Biochemist: A tyrosine on one of the target's strands stands out at this site. What is the protein, and what are we starting from?

Structural biologist: The target is 8-oxo-dGTP diphosphatase. Every structure here is predicted, and each effect on binding is a computed judgment of the modelled interface, not a measurement.

Biochemist: Here is the target sequence: MIRNVAIIILYDNKKRILLQHRKEDAERLPGYWGFFGGGIDEGETPEEAVRRETKEELNYELGNPKLIMVQEFKGKHHDGTKYVFVEKYNPSKKLKLCEGQGMKWVLLNETKLLKIVDHDIEVLGYIKDKF

And the starting design, a helical minibinder: DAILNRQIWKVIDRYLDAIGASPERRRRVRQEYIDNPNLTNNEKARIAQAFSKGHKRFRRSGDKDEARRRLREALRRILARARARRSRSSRSRR

Predicted starting complex, target first:
């Protein structure tokens, strides 16, 4: 089964990125850290999906998200394509965790201390020198 | 970005492999969608997603002609939007 996803990496001027922390009682990957985002719905472009997911999960309206990576992955339940977008966080806009488990700004060089969702480990390695 | 273009190409190539596209067709698709200086990376992502949907559609139905028709329609819309963006950008830079 193929399921394509779009994820967002919000970063700030302190080399931090916004990550999701899953609850210990989560159905999938309890206690893991990963990126916000989700599946691309029928009729959506990757950019439309990442805007929708970011609004739904964080009540945040993306301005100009930029594609920086396309990852093909093979998961336990499905294979798919992950479109990775970045945008500098606009602090004049408020973040509110509306869906998901939790959120935290994490220094890029400290992400190796976290239990990261397998497919997001490769993404982190890809972006480590880009901000 | 050569790395990003290779990543996008892999998505497109899965569809081309599935339909048995000739080397000539692969070359034309690459030129039109990857090596096209008039497309942004976000627009190439839209193209990649369209090919991915075409691949999924073909796998589900086995109907190569329908999958190709729907893909061409989606690509036409994406390219039309890209042309409109470029026209607005040219006027704005004056």
């Amino acid at each position: 089964m193929i399921r394509n996803v779009a994820i967002i990496i919000l970063y700030d001027n302190k080399k931090r990125i916004l990550l999701q922390h899953r609850k210990e009682d989560a159905e999938r990957l309890p206690g893991y850290w990963g990126f916000f985002g989700g599946g691309i719905d029928e009729g959506e472009t990757p950019e439309e999906a990442v805007r929708r997911e970011t609004k739904e999960e964080l009540n945040y309206e993306l301005g100009n998200p930029k594609l920086i990576m396309v990852q093909e992955f093979k998961g336990k339940h499905h294979d798919g394509t992950k479109y990775v977008f970045v945008e500098k966080y606009n602090p004049s806009k408020k973040l509110k965790l509306c869906e998901g488990q939790g959120m935290k700004w994490v220094l890029l060089n400290e992400t190796k201390l976290l239990k990261i969702v397998d497919h997001d480990i490769e993404v982190l390695g890809y972006i480590k020198d880009k901000f | 970005d050569a790395i990003l273009n290779r990543q996008i190409w892999k998505v497109i190539d899965r569809y081309l492999d599935a339909i048995g596209a000739s080397p000539e067709r692969r070359r034309r698709v690459r030129q039109e969608y990857i090596d096209n200086p008039n497309l942004t990376n976000n627009e190439k992502a839209r193209i990649a997603q369209a090919f991915s949907k075409g691949h999924k559609r073909f796998r589900r139905s086995g109907d190569k002609d329908e999958a190709r028709r729907r893909l061409r329609e989606a690509l036409r819309r994406i390219l039309a939007r890209a042309r409109a963006r470029r026209s607005r950008s040219s006027r704005s830079r004056r």

How do they meet?

Structural biologist: The binder's first helix lies along the target's strand residues L67 to E72 and reaches Y126. Its third helix crosses that tyrosine, the target's Y83, and extends to N4 and the stretch from I40 to E47. Every substitution is in the binder, and each mutant is compared with the working design, the best so far.

Biochemist: What happens with Q7→T + R57→M?

Structural biologist: That mutant scores far below the start, with no reliable pose. Q7 packs against the target's M69 and V70 and hydrogen-bonds to the V70 backbone, while R57 only grazes the target's E42. Threonine may be too short for that bond, but the two effects can't be separated.

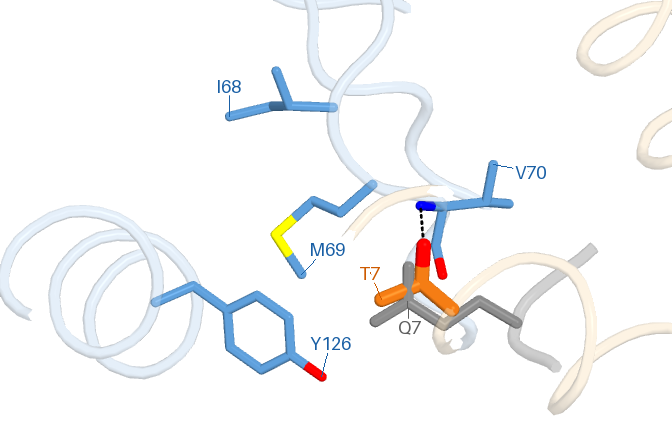
Q7→T near the target's M69 and V70, with the old side chain gray, the new one orange and target residues blue. In every panel, a dashed line is a polar contact in that particular model; the text follows the consensus of the predictions, so the two can differ.

Biochemist: And A45→F?

Structural biologist: It is predicted to be strongly deleterious. A45 sits in the third helix against the target's L67 and Y83. With phenylalanine the binder can't be placed confidently, which suggests there is no room for a ring.

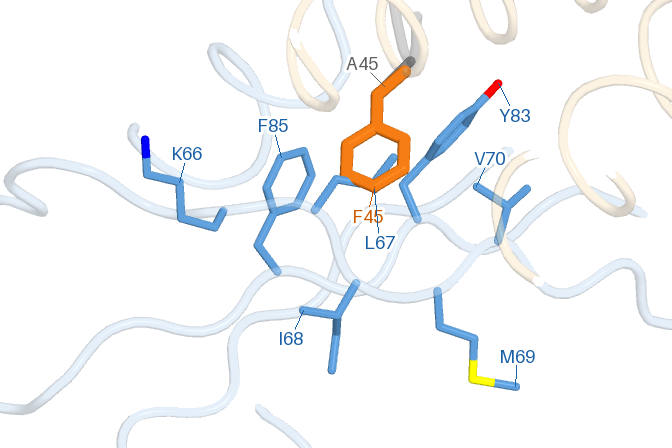
A45→F laid onto the earlier design's pose, beside the target's L67 and Y83.

Biochemist: How does R46→L do?

Structural biologist: It ranks far worse. R46 rests on the target's T45 and forms a salt bridge with E47, whereas the mutant has no dependable pose. A short, branched side chain may cover this partly polar spot poorly.

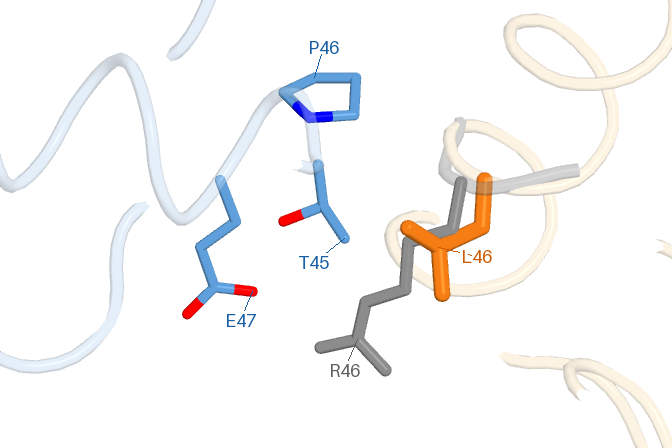
R46→L with the target's T45, P46 and E47.

Biochemist: What about A48→N?

Structural biologist: It is predicted to impair binding severely. A48 only brushes the target's Y83, yet with asparagine the docking becomes uncertain. Perhaps the helix lies too close there for anything larger.

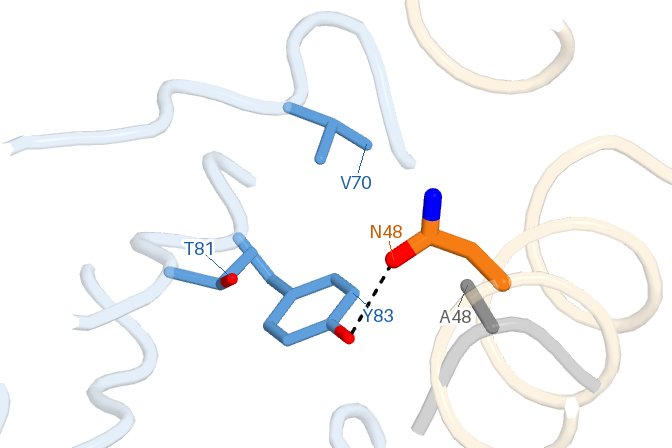
A48→N near the target's V70, T81 and Y83.

Biochemist: And V11→N + S52→Q?

Structural biologist: The pair scores far below the start, which remains the working design. V11 packs against the target's E72, and S52 hydrogen-bonds to the target's N4. No trustworthy pose emerges for the mutant, so either the added polarity at 11 or the added length at 52 could be responsible.

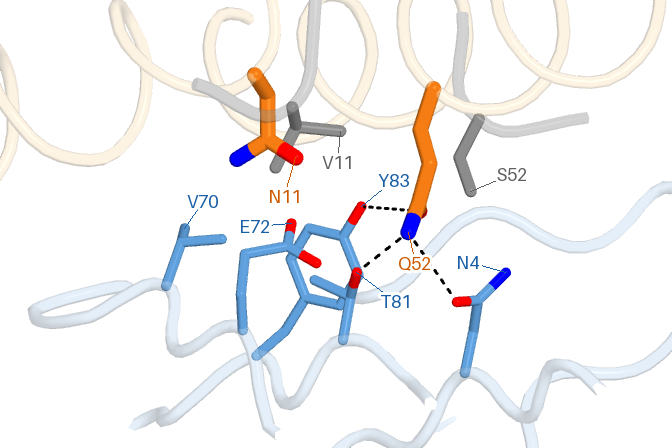
V11→N + S52→Q among the target's N4, E72 and Y83.

Biochemist: What does R46→Y + K56→Q give?

Structural biologist: It is predicted to be beneficial and becomes the working design. Y46 keeps the packing on the target's T45 but gives up the E47 salt bridge. Q56 loses lysine's hydrogen bond to the backbone of the target's I2 and now just skims that residue. These contacts don't explain the gain, and neither substitution can be credited alone. A flat ring may suit T45 better than leucine does, and the salt bridge appears dispensable.

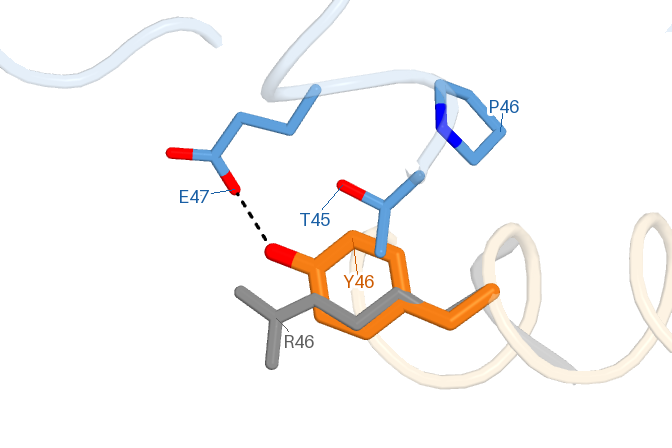
R46→Y beside the target's T45, P46 and E47.

Biochemist: From that design, how does A48→F fare?

Structural biologist: It ranks far worse. Where alanine hardly meets the target's Y83, the ring packs on V70, T81 and Y83. The binder's I8, N41 and A45 also gain contacts, but its R14 stops packing on the target's E72. I infer that the bulk shifts the binder's seating, so more contact need not mean a better fit.

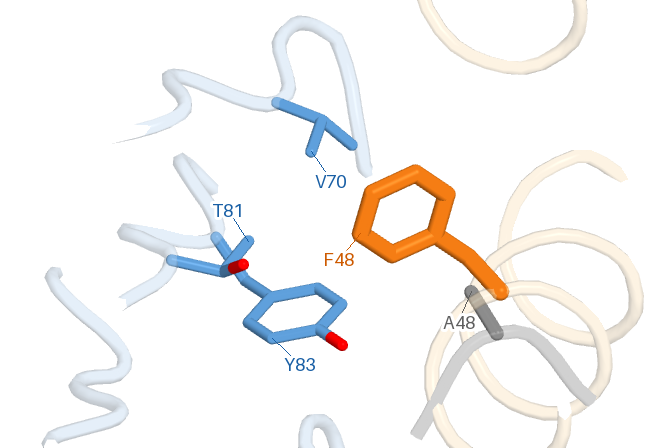
A48→F with the target's V70, T81 and Y83.

Biochemist: And L4→V?

Structural biologist: That is predicted to impair binding. L4, in the first helix, spans the target's L67, I68 and M69, while valine reaches only I68. The binder's I8 picks up the target's V70, apparently without compensating for the shorter reach across this hydrophobic stretch.

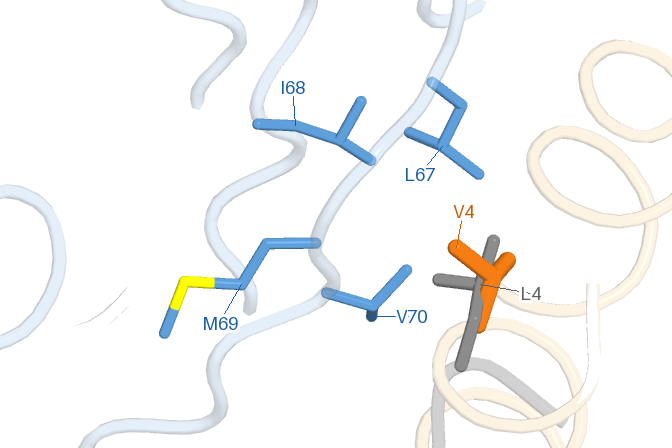
L4→V alongside the target's L67, I68 and M69.

Biochemist: What about N42→M?

Structural biologist: It scores below the working design. The binder's N42 hydrogen-bonds to the target's E47 and to the backbone of P65 and L67. Methionine instead packs on E47, L67 and F85; the binder's I8 gains the target's V70, and its A45 leaves L67. Nonpolar packing seems a poor trade for an amide that satisfies exposed backbone groups.

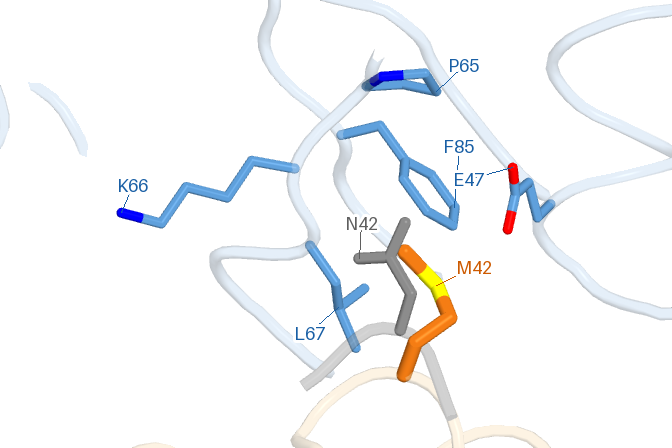
N42→M among the target's E47, P65, L67 and F85.

Biochemist: Then V11→I + N41→Q?

Structural biologist: This mutant ranks worse. Isoleucine packs on the target's E72 as valine does, and residue 41 stays at the fringe of the target's L67. The binder's Q56 even settles against the target's I2, so the contacts leave the drop unexplained.

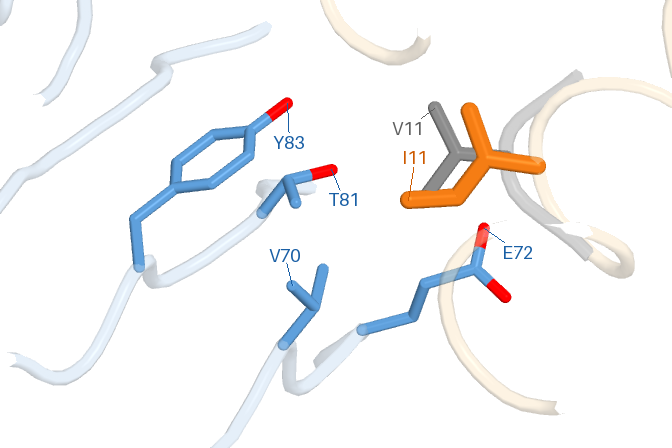
V11→I near the target's V70 and E72.

Biochemist: How about L4→F + R57→K?

Structural biologist: Together they are predicted to be strongly deleterious, and the pose is no longer reliable. R57 has no steady contact in the working design, whereas L4 fits against the target's L67 to M69. That makes the bulky ring my suspect, though this pair alone can't establish it.

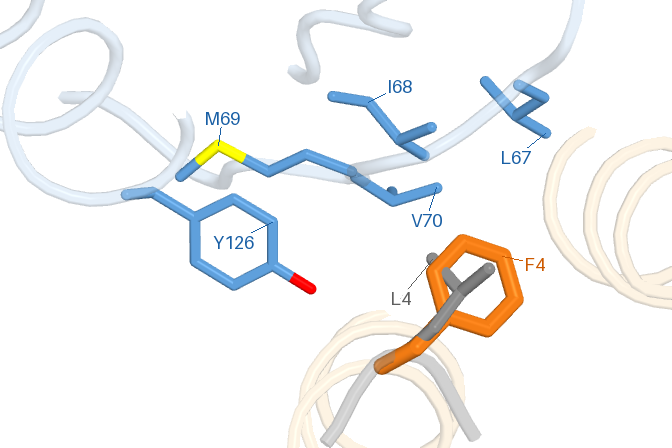
L4→F by the target's L67, I68, M69 and Y126.

Biochemist: And Q56→S?

Structural biologist: It is predicted to be neutral, so Q56 stays. Both side chains make only glancing contact with the target's I2, which suggests this edge of the interface is tolerant.

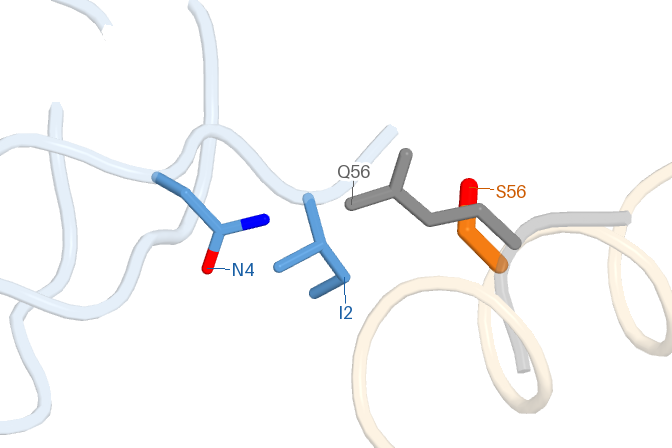
Q56→S near the target's I2 and N4.

Biochemist: What does R57→K do alone?

Structural biologist: It ranks about level with the working design, which keeps R57. Neither residue holds a lasting contact with the target. That points to L4→F as the damaging half of the earlier pair.

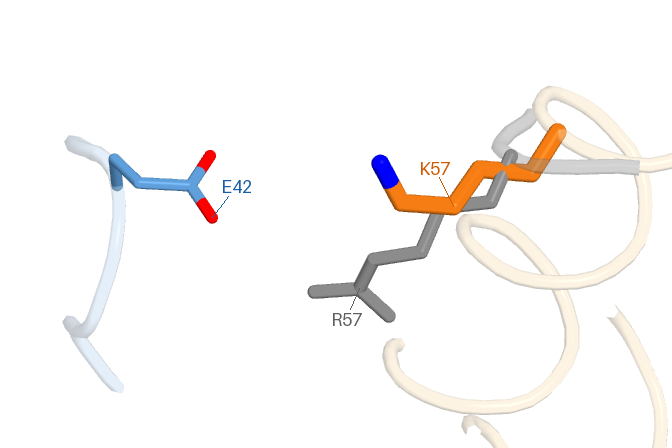
R57→K with the target's E42.

Biochemist: What about Q49→K?

Structural biologist: It scores far below the working design. Q49 packs on the target's P46, and its backbone hydrogen-bonds to Y83. Lysine keeps that bond, packs on I40 and bonds to the backbone of the target's D41 and E44. Elsewhere the binder's I8 gains packing and K53 a salt bridge, but its N42 loses the backbone bonds to the target's P65 and L67, and A45 comes off L67. The charge may draw the helix toward the acidic loop and away from those anchors.

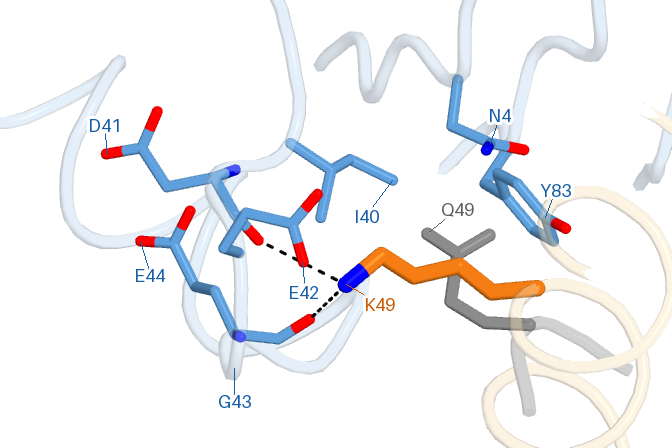
Q49→K among the target's I40, D41, E44 and Y83.

Biochemist: And L4→A + R81→A?

Structural biologist: They are predicted to impair binding badly, and no convincing pose remains. Alanine removes most of the side chain that L4 lays on the target's L67 to M69. The binder's R81, in the fourth helix, can no longer form its salt bridge with the target's E48. The first loss fits the valine result, but both could contribute.

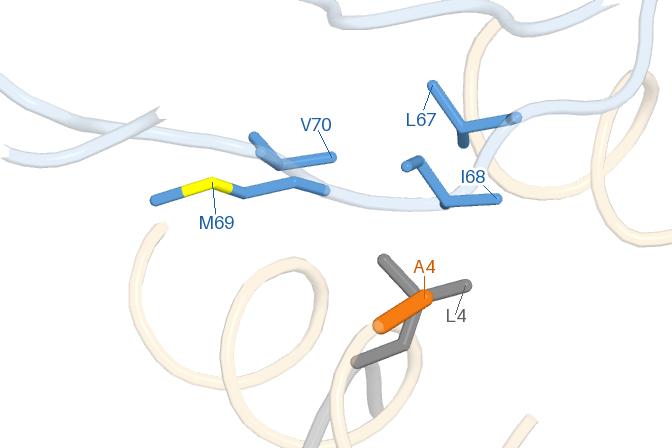
L4→A beside the target's L67, I68 and M69.

Biochemist: How does A45→G come out?

Structural biologist: It ranks better and is carried forward. Alanine packs on the target's L67 and Y83, while glycine only lightly touches those and P46. The salt bridge from the binder's R81 to the target's E48 drops out too, so added contact isn't the explanation. Glycine usually costs helix stability, but given the phenylalanine result, removing the methyl may ease a tight fit.

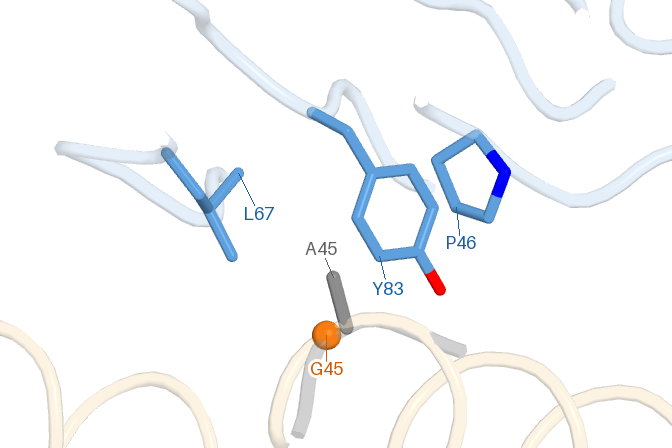
A45→G near the target's P46, L67 and Y83.

Biochemist: On that background, what about V11→A + N42→Y?

Structural biologist: The mutant is predicted to be strongly deleterious, with its placement left uncertain. Alanine offers less to pack against the target's E72, and tyrosine is unlikely to reproduce the amide's hydrogen bonds to E47, P65 and L67. That echoes N42→M, although the blame can't be divided.

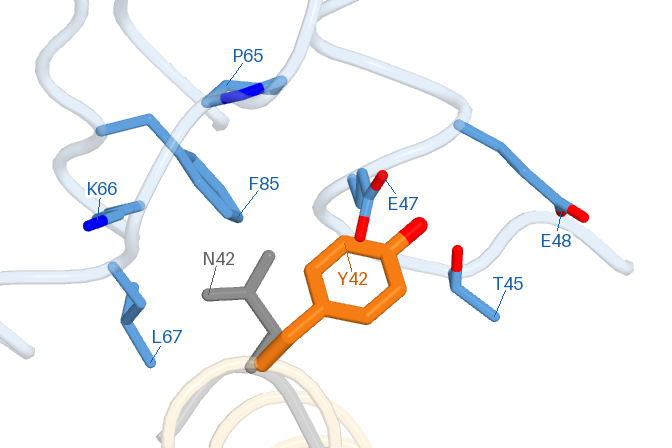
N42→Y laid onto the earlier design's pose, near the target's E47, P65 and L67.

Biochemist: And A48→I?

Structural biologist: It ranks far worse, and the binder has no credible pose. Alanine's slight contact with the target's Y83 might suggest spare room. But polar, aromatic and branched replacements all fare badly, so size is the likeliest problem.

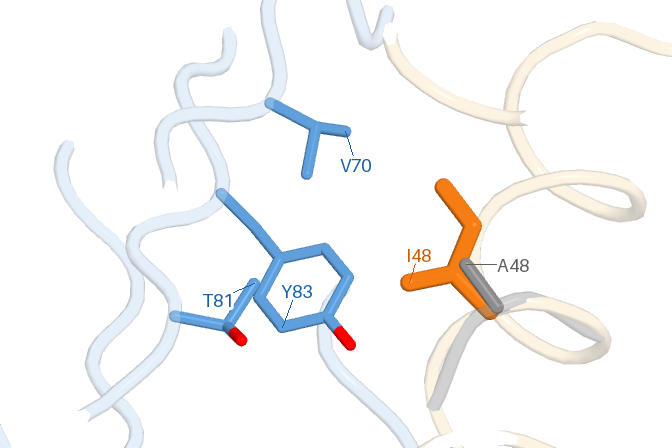
A48→I by the target's V70, T81 and Y83.

Biochemist: What does Q49→M do?

Structural biologist: It is predicted to improve binding and becomes the working design. In the preceding design, Q49 packs on the target's P46 and hydrogen-bonds to the E44 backbone. Methionine gives up that bond but packs on N4, I40, P46 and Y83, keeping its own backbone bond to Y83. The binder's R81 also regains its salt bridge with the target's E48. A flexible, uncharged side chain probably suits this largely nonpolar hollow better than an amide or lysine's charge.

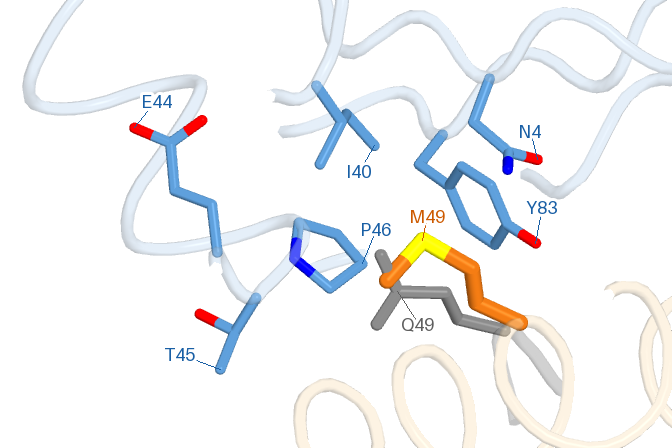
Q49→M among the target's N4, I40, P46 and Y83.

Biochemist: Which design is best overall?

Structural biologist: That one, carrying A45→G + R46→Y + Q49→M + K56→Q. It ranks far better than the start, and its predicted interface is confident.

Its sequence is: DAILNRQIWKVIDRYLDAIGASPERRRRVRQEYIDNPNLTNNEKGYIAMAFSKGHQRFRRSGDKDEARRRLREALRRILARARARRSRSSRSRR

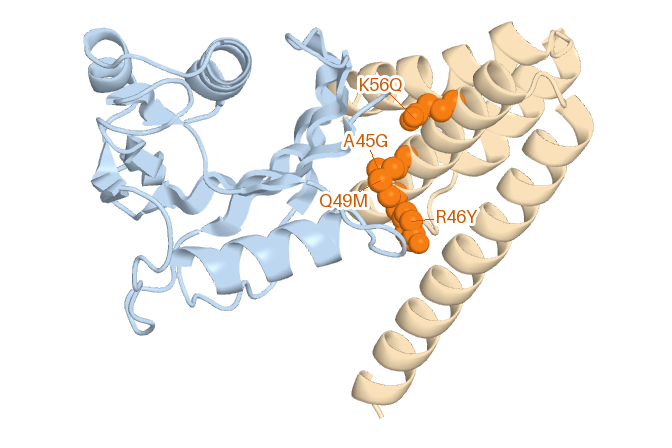
The final complex, with the target pale blue, the binder pale orange and side chains that differ from the start as orange spheres.

Biochemist: So what does this target want from a binder?

Structural biologist: On the binder's first helix, the predictions favor leucine at 4, sized to span the target's L67 to M69. Beside it they retain I3 on the target's Y126, Q7 bonded to the V70 backbone, and V11 and R14 against E72, though none of these is changed in isolation.

On the third helix, they favor asparagine at 42 for hydrogen bonds to the target's backbone and E47, glycine at 45, alanine at 48, and methionine at 49 to fill the space by the target's I40, P46 and Y83. Tyrosine at 46 lies on the target's T45 and P46, but its benefit is only seen together with Q56. Positions 56 and 57 tolerate the modest swaps tried, and the salt bridge from the binder's R81 appears optional.

The predictions argue against bulk at 45 or 48, a smaller or aromatic residue at 4, leucine at 46, a positive charge at 49, and trading the hydrogen bonds at 42 for hydrophobic packing.